# An Antibody Against a MarR-Family Regulator: Reading the Interface Residue by Residue

## The surface being covered

The target is a MarR-family transcriptional regulator from Bacteroidota, and the antibody covers a patch made of its helices. The patch is mixed: a small greasy strip, several lysines and an arginine, a few acids, and a run of small polar residues. All structures and binding outcomes here come from a structure prediction model, not from experiment, so whether any of these antibodies really binds is unknown.

Target sequence: MNFEKNIGRYIGRLNYLGLKRMNELLTEAGANITADQFRLLTHLWKQDGIPQNQLALHLGRDRAGVTRMVDILENQHIITRIADTNDRRINLIYLTKTGKELETKAAECAQKYLNEMMEDFSEDEKIQFSSLLQRAVTSLKKQR

Starting antibody, heavy chain (VH) and light chain (VL): VH: QVQLQESGPGLVKPSETLSLTCTVSGSSLLFYEWHWVRQPPGKGLEGLGVIDFIGIKRYNSALMSRVTISKDNSKSQVSLKMSSLTAADTAVYYCARKEVDSGMDVWGQGTTVTVSS VL: DIQMTQSPSSLSASLGDRVTISCSASQGNSHNLNWYQQKPDGTVKLLIYYASDLESGVPSRFSGSGSGTDYTLTISSLQPEDIATYYCQQYNYYRITFGGGTKLEIK

Numbering is sequential along each chain. Binder residues are marked VH or VL; the others belong to the target.

In the starting model, VH F53 and I54 cover the greasy strip at A110, L114 and M118, while VH I56 and R58 lie against I127. VH L30 packs against E103 and A107, and VH S28 hydrogen-bonds to E103. Two acids pair with lysines: VH E99 with K46, and VH D101 with K141. On the light-chain side, H31 meets T138 and K142, Y93 meets Q128 and S131, and Y94 meets S130. This design is the first running best.

## The light-chain side

Problem. VL N29 sits in CDR-L1. The mutation N29→I swaps a polar side chain for a greasy, branched one. What happens to binding?

Solution. The mutant is expected to be a much weaker binder, and the running best stays as it is. N29 has no steady contact with the target, and with I29 the model finds no placement it can trust. The contacts therefore don't explain the loss; perhaps a greasy side chain simply suits this polar loop position poorly.

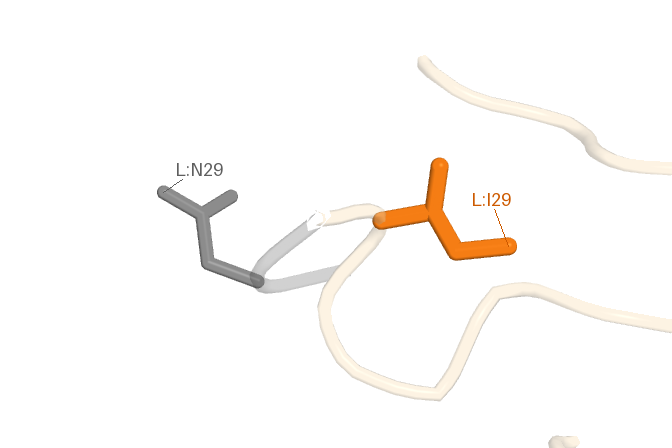
Close-up of VL N29→I laid onto the running best's pose, with the old side chain gray and the new one orange; target residues, blue in these close-ups, are too far away to be drawn here. Here and below, any dashes link polar atoms that lie close in one sampled model; the discussion ignores those that don't recur across predictions.

Problem. Two mutations arrive together: VH E33→D in CDR-H1, which shortens an acid, and VL Y93→D in CDR-L3, which trades an aromatic ring for an acid. Do they help or hurt?

Solution. Neither, to any clear degree: predicted affinity is about the same, and the mutant is not carried forward. VH E33 only grazes Q134, and D33 loses even that. VL Y93 gives up its packing on Q128 and S131, but D93 forms a salt bridge with R135. The new charge pairing may offset the lost packing, though the two mutations cannot be judged separately.

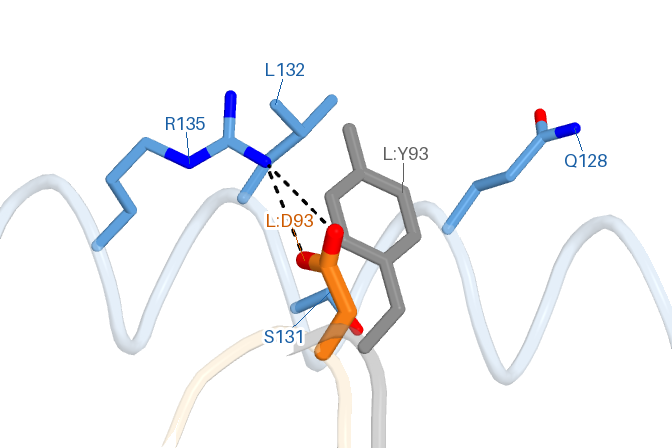
Close-up of VL Y93→D with target residues Q128, S131, L132 and R135.

Problem. VL Y91, also in CDR-L3, becomes F. Only a hydroxyl group is removed. Does it matter?

Solution. Yes: Y91→F is expected to reduce affinity, so Y91 stays in the running best. Y91 touches Q134 lightly, and F91 has no steady contact. Nearby, VL Y50 gains packing on K141 and Y93 gains packing on S130, but H31 loses T138, and Y94 loses both its hydrogen bond to S130 and its packing there. A likely reason is that tyrosine's polar hydroxyl suits the polar Q134 better than a bare ring does.

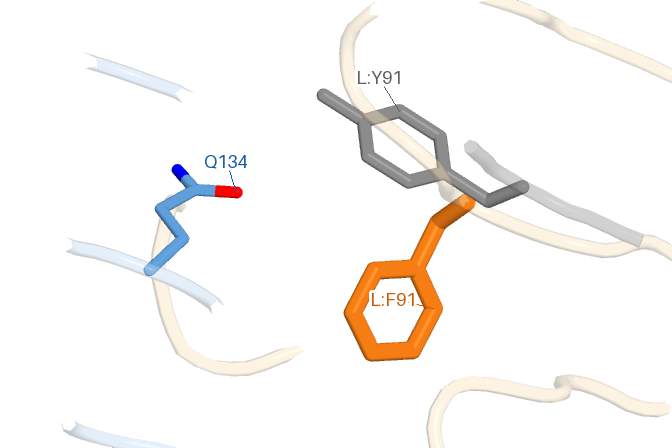
Close-up of VL Y91→F with target residue Q134.

## The heavy-chain loops H2 and H1

Problem. In CDR-H2, I56→W + R58→M puts a much larger aromatic at one position and removes a positive charge at the other. Can the loop accept both?

Solution. Predicted affinity is far lower, and the running best is unchanged. Before the change, VH I56 packs on K126 and I127, and R58 packs on I127. Afterwards the model offers no dependable pose, so there are no new contacts to read. The bulk of tryptophan may be too much here, but the pair was tried only together and neither mutation can be blamed alone.

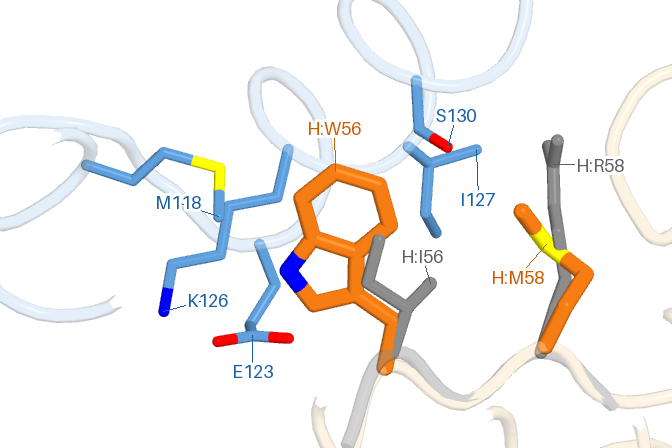
Close-up of VH I56→W + R58→M laid onto the running best's pose, with target residues M118, E123, K126, I127 and S130.

Problem. VH E33 in CDR-H1 returns, this time as E33→G, which deletes the side chain and its charge altogether. Is that a loss?

Solution. It is expected to help: the mutant becomes the new running best, and G33 is carried forward. The contacts alone would not suggest this, since the slight touch on Q134 disappears and VL H31 loses its packing on T138. One inference is that E33 was a negative charge without a target partner, so removing it costs little and may relieve a penalty. The earlier change to D, which kept the charge, brought no clear gain.

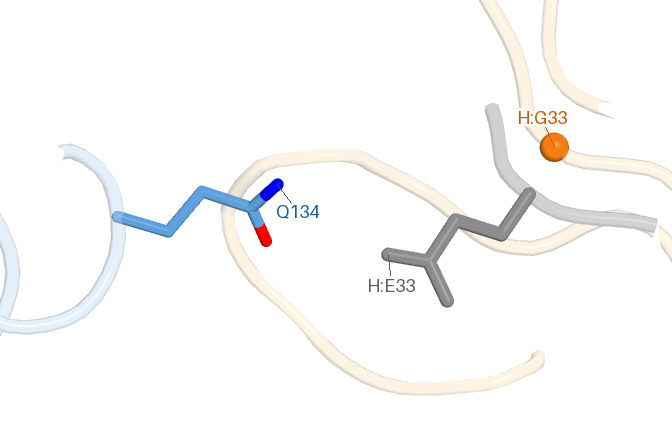
Close-up of VH E33→G with target residue Q134.

## The centre: L3 and H3

Problem. VL Y94 in CDR-L3 becomes R, long and positively charged. Can it replace the ring?

Solution. The mutant is expected to be a far weaker binder, and Y94 is kept. In the running best, Y94 packs on I127 and S130 and hydrogen-bonds to S130. With R94, no convincing complex emerges. Probably a charged side chain is a poor substitute for an aromatic ring beside the greasy I127.

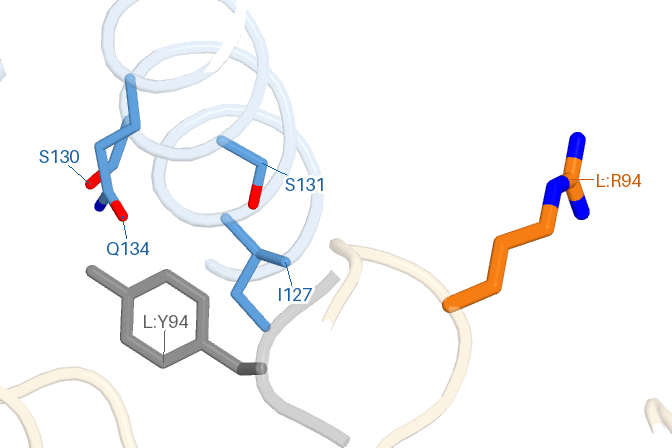
Close-up of VL Y94→R laid onto the running best's pose, with target residues I127, S130, S131 and Q134.

Problem. VH D101 in CDR-H3 becomes R, which reverses its charge. What follows?

Solution. A large drop in predicted affinity follows, and the running best keeps D101. This acid forms a salt bridge with K141. R101 would set positive against positive, and the model no longer gives a pose worth trusting. Like-charge repulsion is the natural inference.

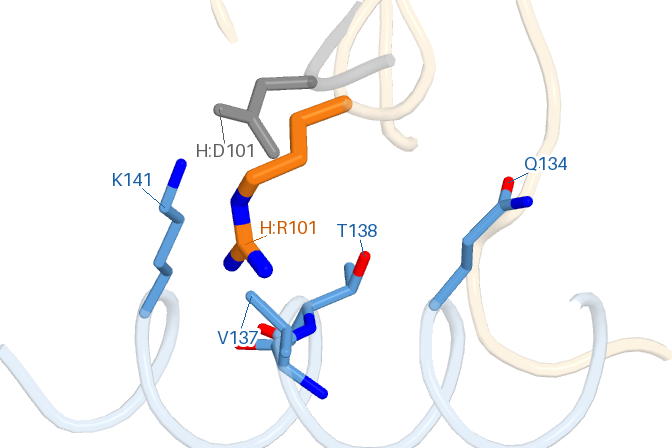
Close-up of VH D101→R laid onto the running best's pose, with target residues Q134, V137, T138 and K141.

## H1 near K46 and E103, with L3 and H3 revisited

Problem. VH Y32→F in CDR-H1 comes with VL Y93→L in CDR-L3. One ring loses its hydroxyl; the other becomes a smaller, greasy side chain. What is the net effect?

Solution. Almost none: the mutant is expected to bind about as well as the running best, which is retained. VH Y32 only brushes K46, whereas F32 packs on it. VL Y93 packs on I127, Q128 and S131, whereas L93 keeps only I127. A small gain and a small loss may cancel, but the pairing hides each one's share.

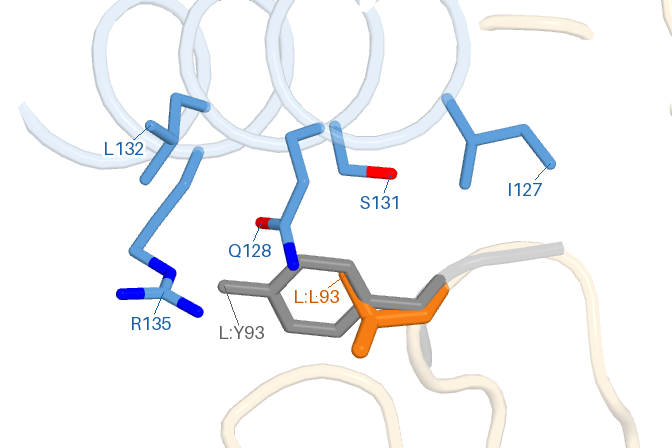
Close-up of VL Y93→L with target residues I127, Q128, S131, L132 and R135.

Problem. VH S28, in CDR-H1, becomes E. Does a longer, charged side chain find something useful?

Solution. It does, yet S28→E is expected to hurt, and S28 remains. The serine makes light contact with E103. E28 packs on E103 and gains a hydrogen bond to T104, but it also brings one negative charge close to another. That repulsion plausibly outweighs the new bond.

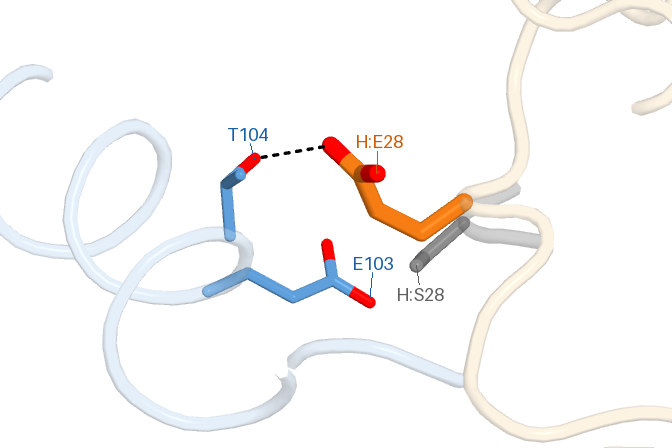
Close-up of VH S28→E with target residues E103 and T104.

Problem. VH Y32 is changed alone, to I. Can a branched aliphatic side chain stand in for the ring?

Solution. Predicted affinity is lower, and Y32 stays. I32 does pack on K46, more firmly than Y32 did, but the whole pose shifts. VH S27 gains a hydrogen bond to the backbone of K46, and S28 gains packing on W45 and a backbone-to-backbone hydrogen bond with it. In exchange, VH F31 loses W45, F53 loses L114, and VL Y94 loses its hydrogen bond to S130. The lost aromatic and greasy packing may be what counts.

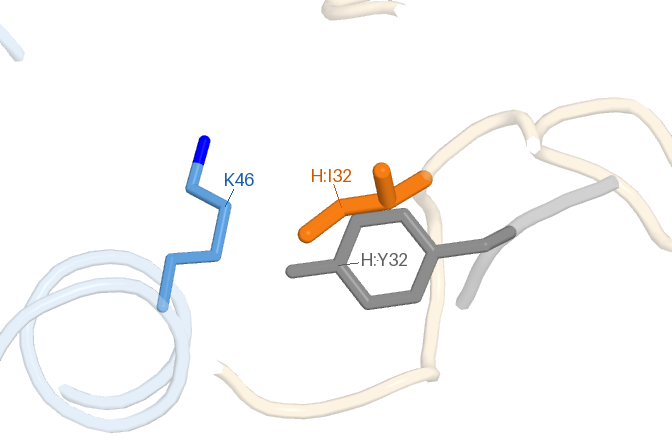
Close-up of VH Y32→I with target residue K46.

Problem. VL Y93 has now been seen as D and as L, each time with a partner mutation. What if it becomes G, with no side chain at all?

Solution. Y93→G is expected to reduce affinity severely, and the running best is untouched. The packing on I127, Q128 and S131 has nothing to replace it, and the model cannot place the mutant with confidence. Since D and L each kept some contact, the position seems to need a side chain of some kind.

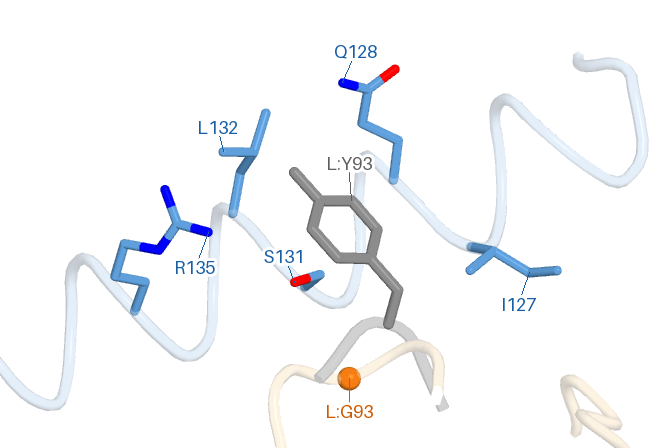
Close-up of VL Y93→G with target residues I127, Q128, S131, L132 and R135.

Problem. VH K98 stands at the start of CDR-H3 and becomes T, shorter and uncharged. Does the target notice?

Solution. The mutant is expected to be a much weaker binder, so K98 is kept. K98 has no steady contact with the target, and T98 yields no reliable pose. The contacts leave this result unexplained.

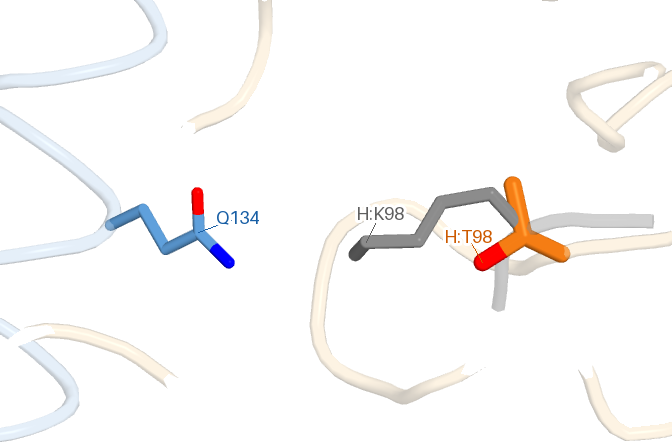
Close-up of VH K98→T with target residue Q134.

## The edges: H1, L2 and L1

Problem. VH L30 in CDR-H1 becomes G, removing a greasy side chain. How much is lost?

Solution. Very little: predicted affinity is essentially unchanged, and L30 stays in the running best. L30 packs on A107, while G30 merely grazes E103 and A107. The inference is that leucine's packing contributes little here.

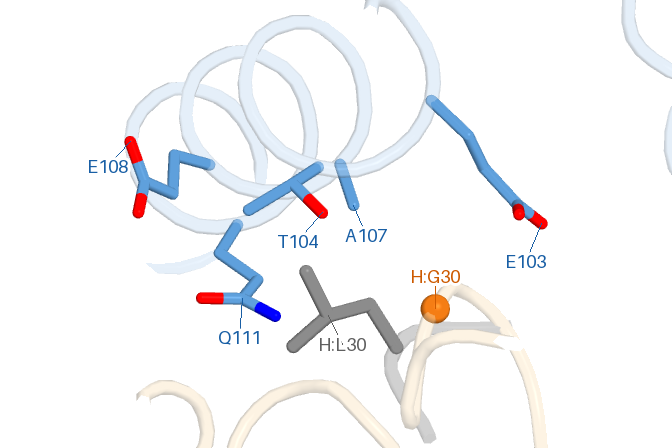
Close-up of VH L30→G with target residues E103, T104, A107, E108 and Q111.

Problem. VL S52 in CDR-L2 becomes D, gaining a negative charge. Is there anything for it to meet?

Solution. There is, and S52→D is expected to enhance affinity; D52 joins the running best. The serine has no steady target contact, while D52 forms a salt bridge with K142. Opposite charges meeting is the simplest explanation.

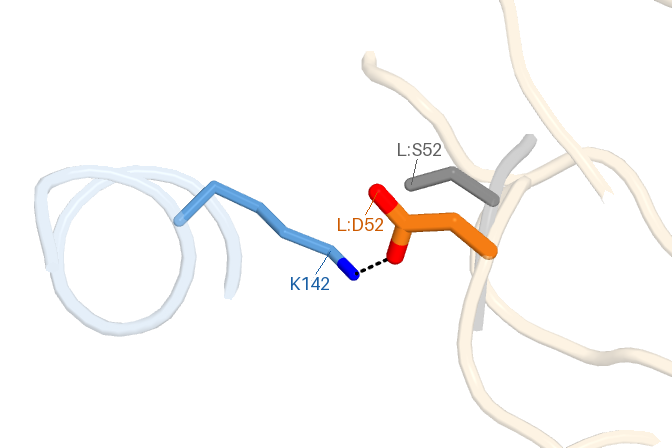
Close-up of VL S52→D with target residue K142.

Problem. VH L30→Y in CDR-H1 is combined with VL N32→L in CDR-L1. One places a larger aromatic at a position that tolerated glycine; the other turns a polar side chain greasy. Does the pair pay?

Solution. Yes, the mutant is expected to be a stronger binder, and it becomes the running best. VH L30 packs on T104 and A107; Y30 keeps both and adds E103. VL N32 has no steady contact, but L32 packs on T138. VL Y94 loses its hydrogen bond to S130. The added packing probably outweighs that loss, though the credit cannot be divided between the two mutations.

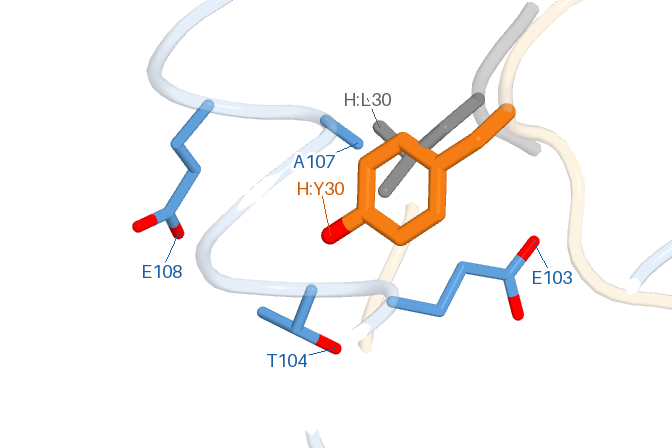
Close-up of VH L30→Y with target residues E103, T104, A107 and E108.

## The finished interface

The best design overall carries VH L30→Y + E33→G and VL N32→L + S52→D. Its predicted affinity is far higher than the starting antibody's, and its modelled interface is confident.

Final antibody, VH and VL: VH: QVQLQESGPGLVKPSETLSLTCTVSGSSLYFYGWHWVRQPPGKGLEGLGVIDFIGIKRYNSALMSRVTISKDNSKSQVSLKMSSLTAADTAVYYCARKEVDSGMDVWGQGTTVTVSS VL: DIQMTQSPSSLSASLGDRVTISCSASQGNSHLLNWYQQKPDGTVKLLIYYADDLESGVPSRFSGSGSGTDYTLTISSLQPEDIATYYCQQYNYYRITFGGGTKLEIK

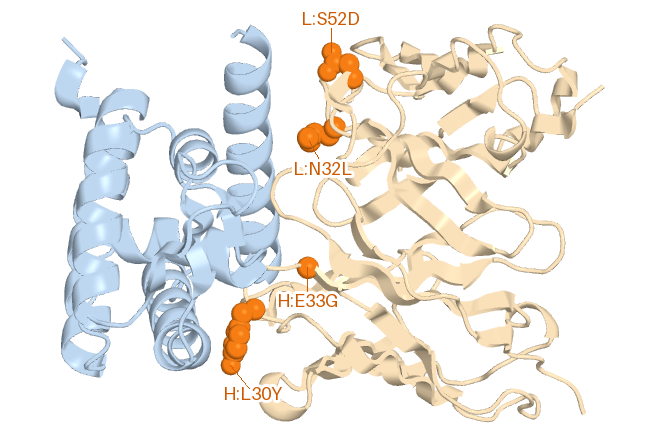
The whole final complex, with the target pale blue, the binder pale orange, and the side chains that differ from the start shown as orange spheres.

## What this target wants from a binder

The predictions favor acids opposite the target's lysines. VH D101 faces K141, and reversing its charge is expected to be very costly; VL D52 gains K142. VH E99 pairs with K46 throughout, though it was never varied. Acids do not help everywhere: beside E103, VH S28 is preferred to E, and at VH 33 glycine is preferred to glutamate.

They also favor aromatic and greasy side chains along the strip from A107 to L114 and around I127. VH F53 and I54 fill the first part, untested by mutation. VL Y94 is preferred to arginine near I127, and VL Y91 to phenylalanine near Q134. VL 93 looks flexible, provided some side chain remains. At VH 32, isoleucine is disfavored, while phenylalanine looked neutral alongside another change. Tyrosine at VH 30 and leucine at VL 32 are favored as a pair.

Finally, the predictions advise leaving VL N29 and VH K98 alone even though neither steadily touches the target, and avoiding the joint change of VH I56 to W and R58 to M.